A surface that mixes charged side chains, exposed hydrophobic groups and the edge of a beta strand poses a chemical problem: a binder must cover the greasy parts while replacing the hydrogen bonds that the polar parts make with water. Here that surface belongs to a magnesium transporter from Methylophaga, and the binder is a nanobody. All structures and outcomes below are computed predictions, not measurements, and real binding may differ.

The target sequence is MIFLIFTEEGLLEAAEEIEQHQASVWINPTLENNTVIENLSKAGCAISVLLDEIDANNEKAVMQALTHVESQTTDTEIYVELS

The starting nanobody is EVQLVESGGGLVQPGGSLTLSCAASGFSISGLIMAWYRQAPGKKRELVAGITARGKTVYMDSVKGRFTISRDNAKNSVYLQMNSLRAEDTAVYYCATLYEELDEDDGGLHEYVLWGQGTLVTVSS

Here is the predicted structure of the unmutated complex.
Amino acid sequence: MIFLIFTEEGLLEAAEEIEQHQASVWINPTLENNTVIENLSKAGCAISVLLDEIDANNEKAVMQALTHVESQTTDTEIYVELS
Amino acid sequence: EVQLVESGGGLVQPGGSLTLSCAASGFSISGLIMAWYRQAPGKKRELVAGITARGKTVYMDSVKGRFTISRDNAKNSVYLQMNSLRAEDTAVYYCATLYEELDEDDGGLHEYVLWGQGTLVTVSS
Repeated sequence: MIFLIFTEEGLLEAAEEIEQHQASVWINPTLENNTVIENLSKAGCAISVLLDEIDANNEKAVMQALTHVESQTTDTEIYVELS
Repeated sequence: EVQLVESGGGLVQPGGSLTLSCAASGFSISGLIMAWYRQAPGKKRELVAGITARGKTVYMDSVKGRFTISRDNAKNSVYLQMNSLRAEDTAVYYCATLYEELDEDDGGLHEYVLWGQGTLVTVSS
């Protein structure tokens, strides 16, 4: 199970489900040092950081990010946390 | 000309189901990410579901388990099966892709989001 998280609000909303499922999480670079991410990593969740900051309102950037994340995983489903 | 055309929208009661279709013309969807976006009144347009060239699926959290995206490359079409519809699913639904074409003025490839015209889904009692 993979989560793609763009904002701190989205991270907070998904954090319990991410930990419960021991999910892999892809995050915007500005979230890399967030305390929630540190806690998820300590709990055994895999953390990956996107190369560029993605604005969830930029449809081109979101679709490019999805293509990239898809190339890095064998999972069949990706969940995107939007506001 | 290249275009995406959505169909299948309509009025449905809460708990009902609809299937949306998106037909592409002027290009092949093979090798392209295809997506459904929606825009509710007063809200920003948001990603609902996507399907990659390899068939991997993406869903916004609020629709997981209720909506299913699929593609049929032979029919050059993408579908969105929507089940257990809720009032908050009311929106105009758009089909979209990342499309690439040669810009004859500078000889470079130009990538942009190609949008359909949209199909209205209304979930109301």

Numbering runs sequentially along each chain, rather than by an antibody scheme. At the start, the binder's CDR2 loop pairs its backbone with target Thr76, Ile78 and Val80. CDR1 and CDR3 rest against the target helix carrying Lys60, Met63 and Leu66. Each trial alters the current lead, the best design so far.

Is there any predicted binding benefit from I33V, V58Y and Y59W together? Binder Ile33 touches target Met63 and Leu66, binder Val58 lies against target Leu66, Ile78 and Val80, and binder Tyr59 pairs with the target strand. None: the set is a predicted liability and is dropped. The model cannot place this variant reliably, so its contacts cannot tell us which change is responsible.

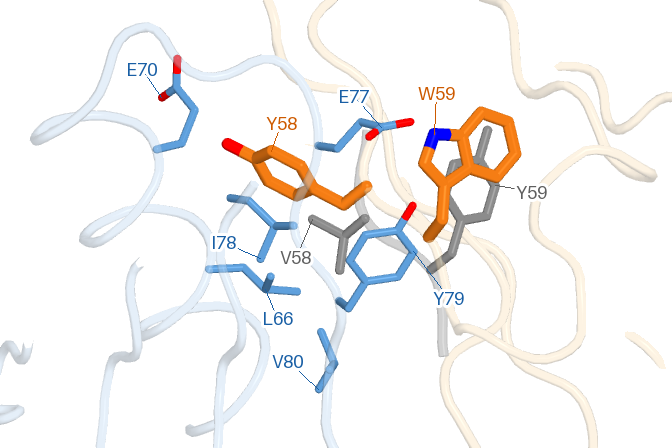
V58Y and Y59W near target Leu66, Ile78, Tyr79 and Val80, with old side chains gray, new ones orange and target residues blue. Only one of the repeated predictions is pictured each time, with dashes for its possible hydrogen bonds; the text counts only contacts that most of the models share.

What do you predict K56Q, L98W and V113N do to target engagement? Binder Lys56 hydrogen-bonds to the backbone of target Glu70 and Thr73, while binder Leu98 and Val113 cover target Lys60 and Met63. Engagement is predicted to be far weaker, and no dependable arrangement emerges. Added bulk and polarity over the methionine may both contribute.

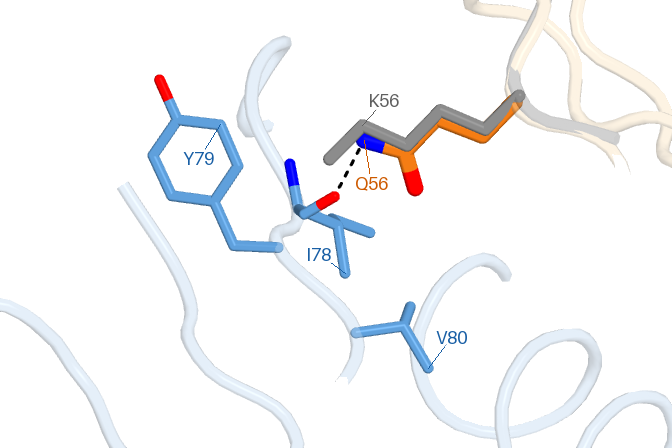
K56Q with target Ile78, Tyr79 and Val80, the old binder laid onto the new pose.

Is V58Y alone better, worse or the same as the current lead? It replaces the valine nestled against target Leu66, Ile78 and Val80. Predicted binding is worse, and the binder's placement is uncertain. A tyrosine ring is probably too large for this space between helix and strand, so valine stays.

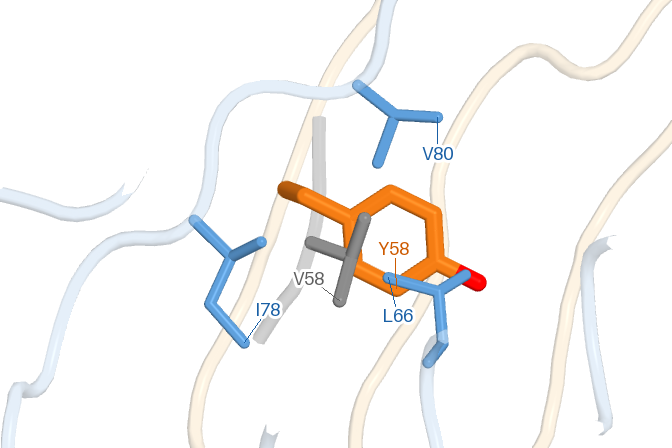
V58Y beside target Leu66, Ile78 and Val80.

If you are deciding whether to order the I33L and K56I variant, should you expect better or worse binding? Binder Ile33 meets target Met63 and Leu66, and binder Lys56 reaches the backbone of target Glu70 and Thr73. Better: predicted binding improves, and this becomes the current lead. Leu33 keeps the same partners, while Ile56 trades the hydrogen bonds for contact with target Glu70 and Asp75 through Ile78. The backbone of binder Arg54 also gains a hydrogen bond to target Glu70. Improved packing is plausible, though this trial cannot divide the credit.

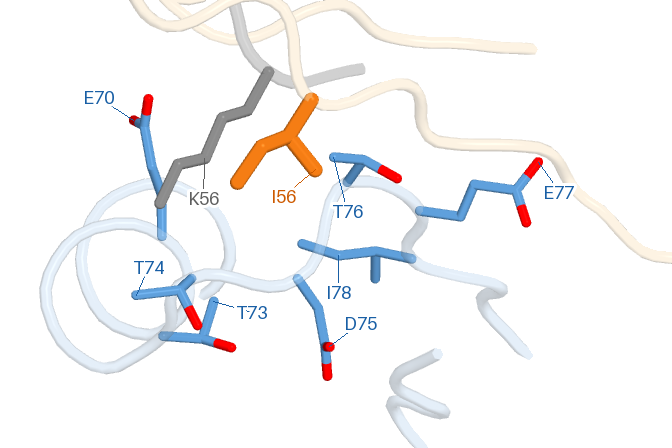
K56I among target Glu70 and Thr73 through Ile78.

In the model, does V113Q tighten or loosen the complex? The binder's valine rests on target Lys60 and Met63. It loosens the modelled complex greatly, leaving no trustworthy pose. A longer, polar amide probably suits the methionine and the lysine's hydrocarbon stem less well than compact valine does.

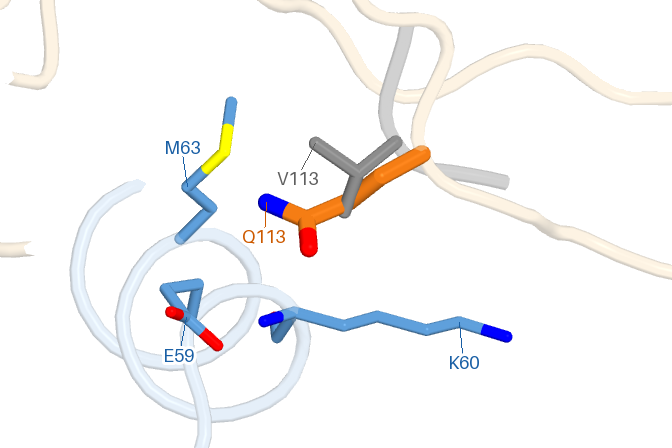
V113Q near target Glu59, Lys60 and Met63.

What verdict describes the predicted binding consequence of R54E? Binder Arg54 forms a salt bridge with target Glu70 and hydrogen-bonds to the target backbone there and at Thr73. None. The designs come out about level, and arginine stays. Glu54 loses those links but still touches target Glu70 and bonds to it through its own backbone, suggesting that charge matters little at this position.

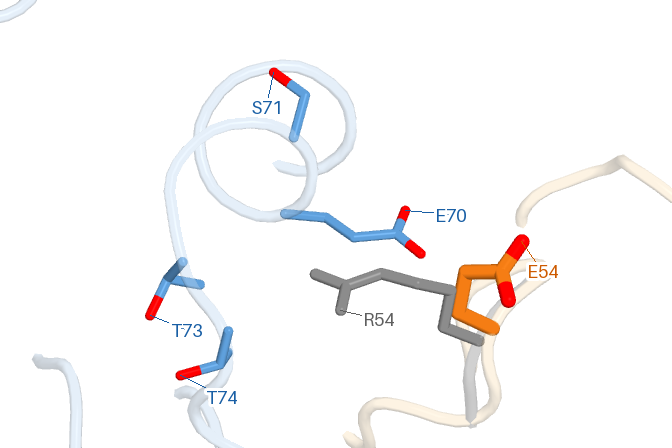
R54E beside target Glu70, Ser71 and Thr73.

Does any benefit come from T52S, I56D and T57I? Binder Thr52 hydrogen-bonds to target Glu70, binder Ile56 spans target Glu70 and Asp75 through Ile78, and binder Thr57 pairs with target Thr76 and Ile78. None; together they are a predicted liability. Ile57 keeps the pairing, but Ser52 loses its hydrogen bond and Asp56 brings negative charge close to target Glu70. Repulsion may contribute to wider losses, including binder Tyr59's backbone bond to target Val80.

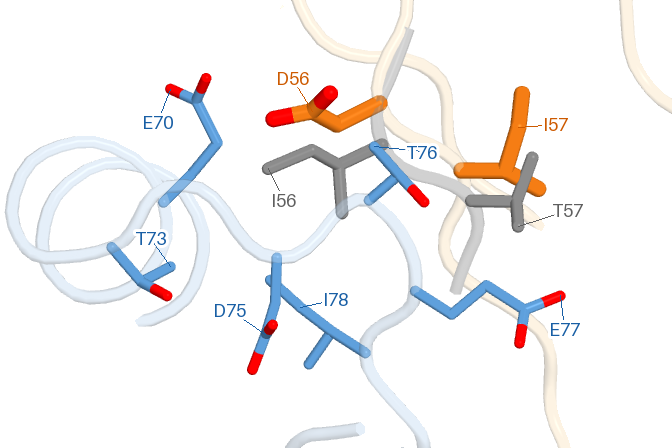
I56D and T57I near target Glu70, Thr76 and Ile78.

How would you expect I56S, L98I and E111Q to affect engagement? Binder Ile56 lies across the start of the target strand, binder Leu98 covers target Lys60, Met63 and Gln64, and binder Glu111 hydrogen-bonds to target Lys60 and Gln64. Much weaker engagement is predicted. Ile98 and Gln111 keep their partners, whereas Ser56 bonds to the backbone of target Asp75 and rests only on target Thr76. Framework salt bridges to target Glu17 and Glu59 also vanish. Lost packing is a possible cause, but no change is isolated.

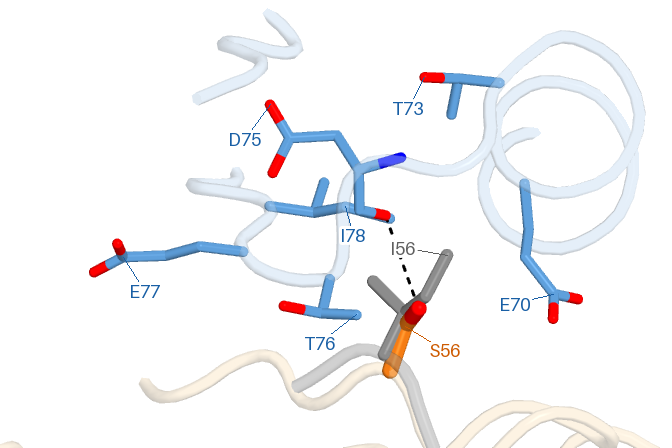
I56S near target Glu70, Asp75, Thr76 and Ile78.

Is R54K better, worse or the same as the current lead? The arginine it replaces engages target Glu70 and Thr73. Predicted binding is about the same, so the change is not kept. Lys54 retains hydrogen bonds to target Glu70 without the salt bridge, again suggesting that the bridge is dispensable.

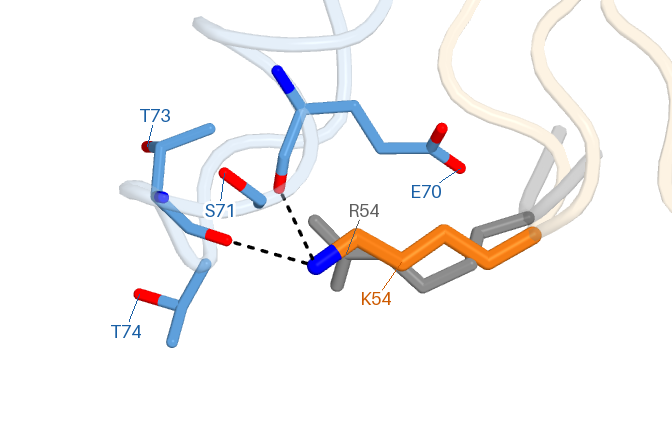
R54K beside target Glu70, Ser71 and Thr73.

Before ordering L33W, would you expect it to bind better or worse? The binder's leucine sits on target Met63 and Leu66. Worse: predicted binding drops sharply. Trp33 meets target Leu66 and Thr67 instead, and binder Thr57 loses its backbone pairing with target Thr76 and Ile78. The large ring seems to lever CDR2 away from the strand.

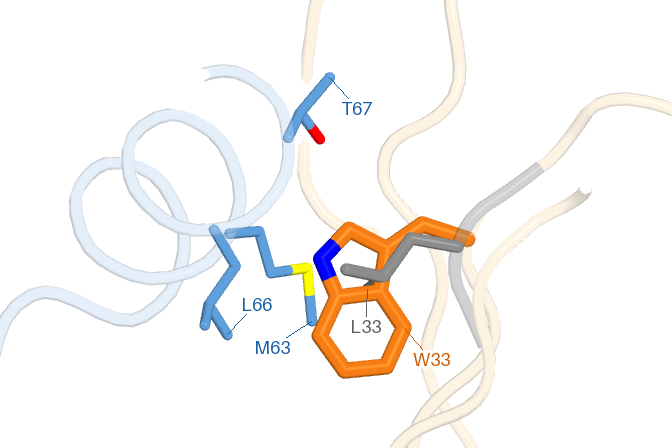
L33W against target Met63, Leu66 and Thr67.

Do I56F and V113Y tighten or loosen the modelled complex? Binder Ile56 contacts target Glu70 and Asp75 through Ile78, and binder Val113 contacts target Lys60 and Met63. They loosen it greatly in the prediction, which settles on no reliable arrangement. Either aromatic ring might be too bulky for its site.

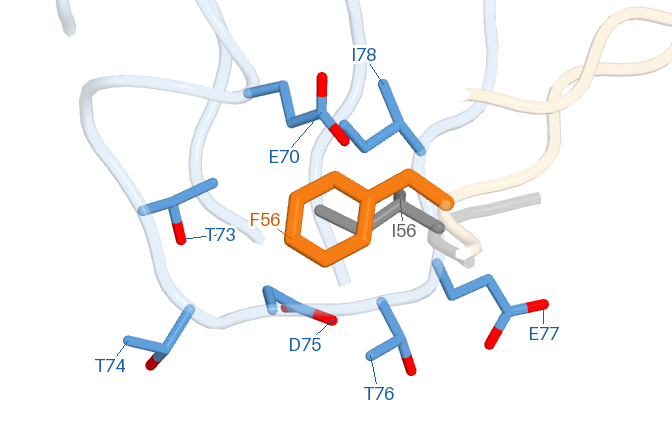
I56F among target Glu70 and Thr73 through Ile78.

What is the predicted consequence of I56K, which restores lysine in place of the isoleucine lying between target Glu70 and Ile78? None. The result is about equal, and Ile56 stays. Lys56 regains its bonds to the backbone of target Glu70 and Thr73, while binder Thr52 and Arg54 each lose a bond to target Glu70. This variant differs from the start only by I33L, so leucine probably supplies much of the earlier gain.

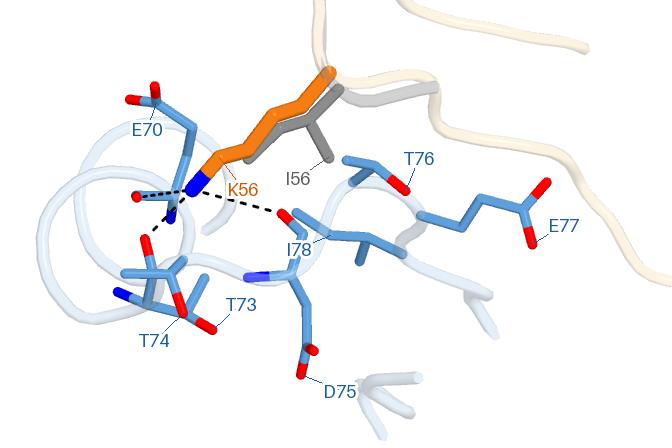
I56K near target Glu70, Thr73 and Thr76.

Is there any benefit from T57L, D105E and D106T? Binder Thr57 pairs through its backbone with target Thr76 and Ile78, while binder Asp105 and Asp106, in CDR3, make no lasting contact. Yes, a large predicted benefit, and all three changes enter the current lead. Leu57 keeps the same pairing, and Glu105 and Thr106 still have no steady partner on the target. The contacts do not explain the gain.

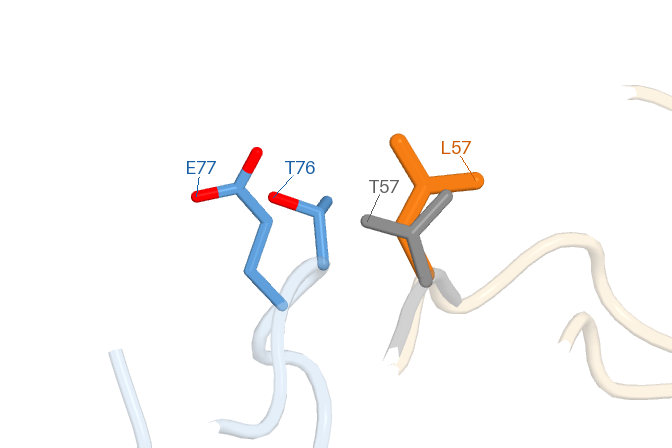
T57L beside target Thr76 and Glu77.

What would you predict for I29V, at a CDR1 position with no persistent target contact? Probably stronger engagement, according to the model, and the change is carried forward. Val29 also stays off the target, but binder Ala53 gains a backbone hydrogen bond to target Glu70, and binder Leu33 loses touch with target Leu66. The smaller side chain may act indirectly, by letting the loops settle differently.

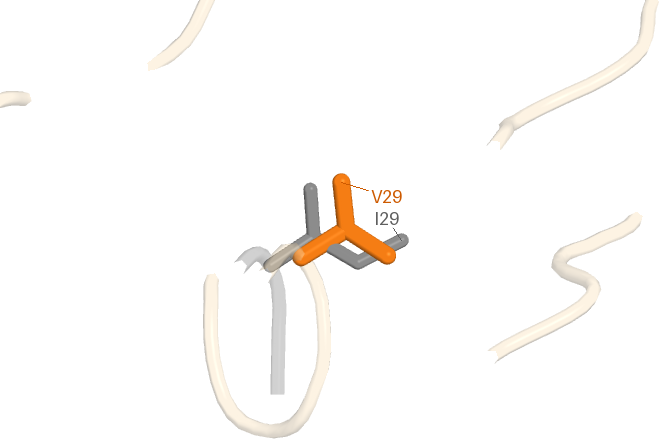
I29V, with no target residue close enough to be drawn.

Is I56F on its own better, worse or the same? Binder Ile56 now touches target Glu70, Thr76, Glu77 and Ile78. Predicted binding is far worse. Phe56 meets target Glu70, Thr73, Asp75 and Thr76, leaving the strand residues. Since lysine is tolerated without those strand contacts, the likelier problem is the ring's rigid bulk.

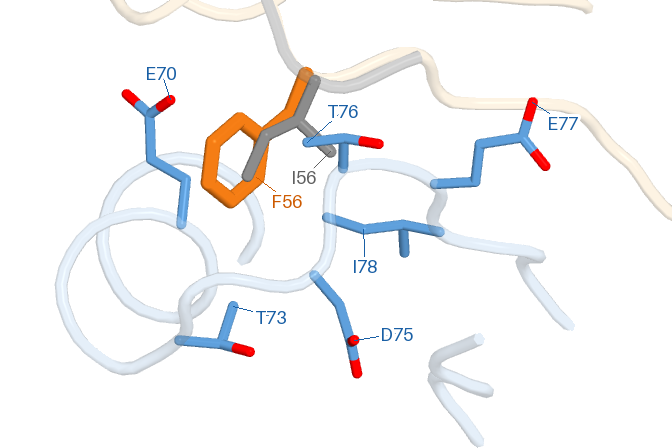
I56F near target Glu70, Thr73, Asp75 and Ile78.

Suppose you could order T97F with E111W: would you expect better or worse binding? Binder Thr97 only grazes target Met63, and binder Glu111 hydrogen-bonds to target Lys60 and Gln64. Worse: computed binding falls steeply, and the binder has no convincing placement. The rings may crowd CDR3, and tryptophan cannot accept hydrogen bonds as a carboxylate does.

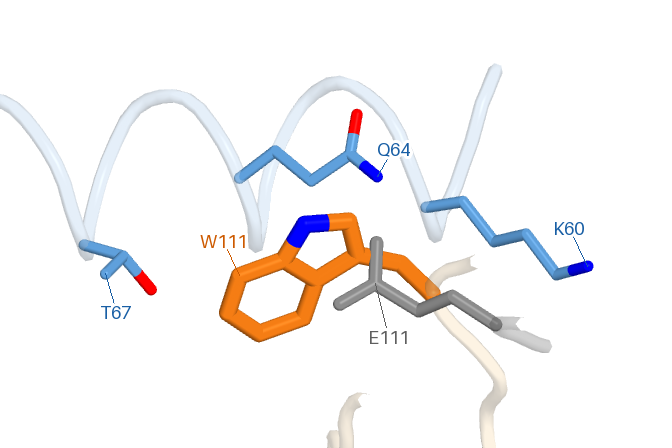
E111W near target Lys60, Gln64 and Thr67.

Do I56P and V113G tighten or loosen the complex? Binder Ile56 rests on target Glu70 and Thr76 through Ile78, and binder Val113 on target Lys60 and Met63. The modelled complex becomes much looser. Pro56 merely brushes target Thr76, Gly113 hardly reaches target Lys60, and binder backbone bonds to target Glu70 and Val80 disappear. Both changes remove packing, and proline may also distort CDR2.

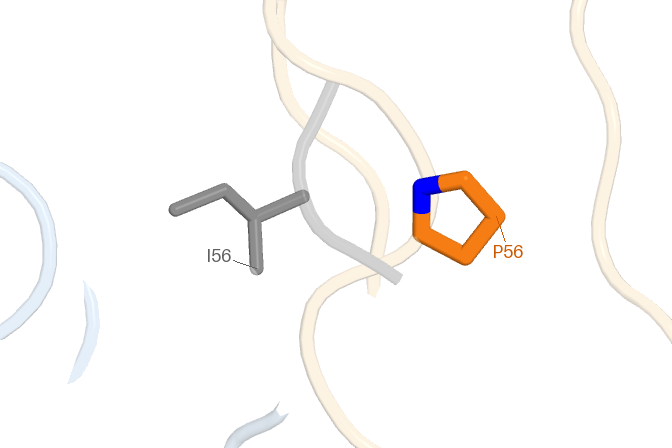
I56P, with the old binder laid onto the new pose and no target residue near enough to be drawn.

Which word sums up the predicted consequence of T52S, L57Q and L98I? Binder Thr52 bonds to target Glu70, binder Leu57 pairs with target Thr76 and Ile78, and binder Leu98 covers target Lys60, Met63 and Gln64. Decline, and a large one. The pose is too uncertain to reveal why. T52S and L98I each appear in another losing combination, but neither is tested alone.

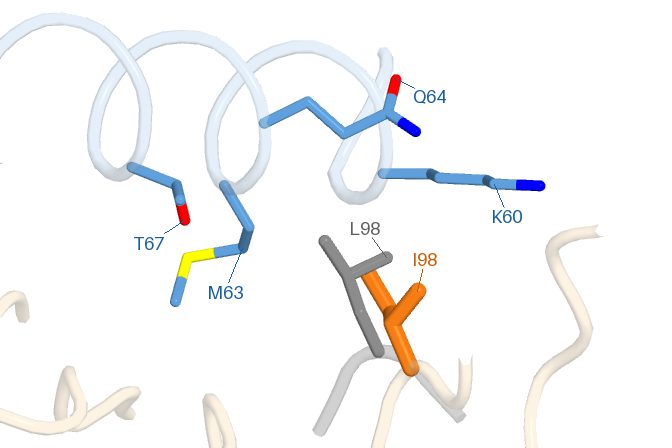
L98I beside target Lys60, Met63 and Gln64.

The best design overall carries I29V, I33L, K56I, T57L, D105E and D106T. It is predicted to bind far better than the start, with a confidently modelled interface.

Its sequence is EVQLVESGGGLVQPGGSLTLSCAASGFSVSGLLMAWYRQAPGKKRELVAGITARGILVYMDSVKGRFTISRDNAKNSVYLQMNSLRAEDTAVYYCATLYEELDEETGGLHEYVLWGQGTLVTVSS

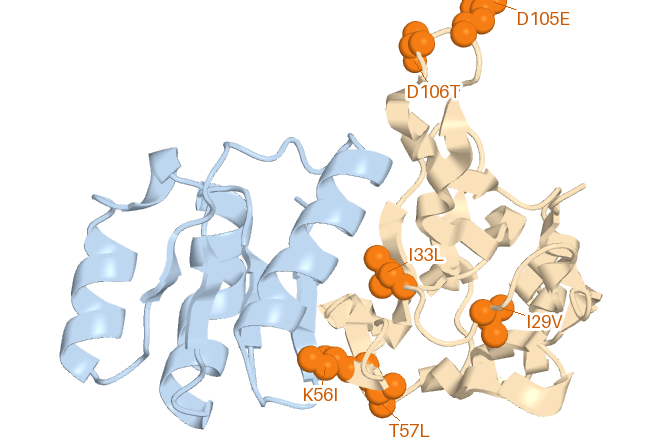
The whole final complex, with the target pale blue, the binder pale orange and the side chains that differ from the start as orange spheres.

The predictions favor a binder whose backbone at positions 57 and 59 pairs with target Thr76, Ile78 and Val80, with aliphatic side chains of modest size covering the neighboring helix. That means binder Leu33, Leu98 and Val113 around target Met63, and binder Val58 against target Leu66 and Ile78. Polar contacts border this patch, with binder Thr52 and the backbone of binder residues 53 and 54 bonding to target Glu70, and binder Glu111 to target Lys60 and Gln64.

On the binder, position 56 accepts isoleucine or lysine, and position 54 tolerates either charge. The predictions also favor Val29, and Leu57, Glu105 and Thr106 as a group. They argue most directly against tryptophan at 33, phenylalanine at 56, tyrosine at 58 and glutamine at 113, while aspartate, serine and proline at 56 are suspect only from combined changes. Overall, they favor preserving the strand pairing and keeping the hydrophobic contacts compact, without forcing aromatic rings into them.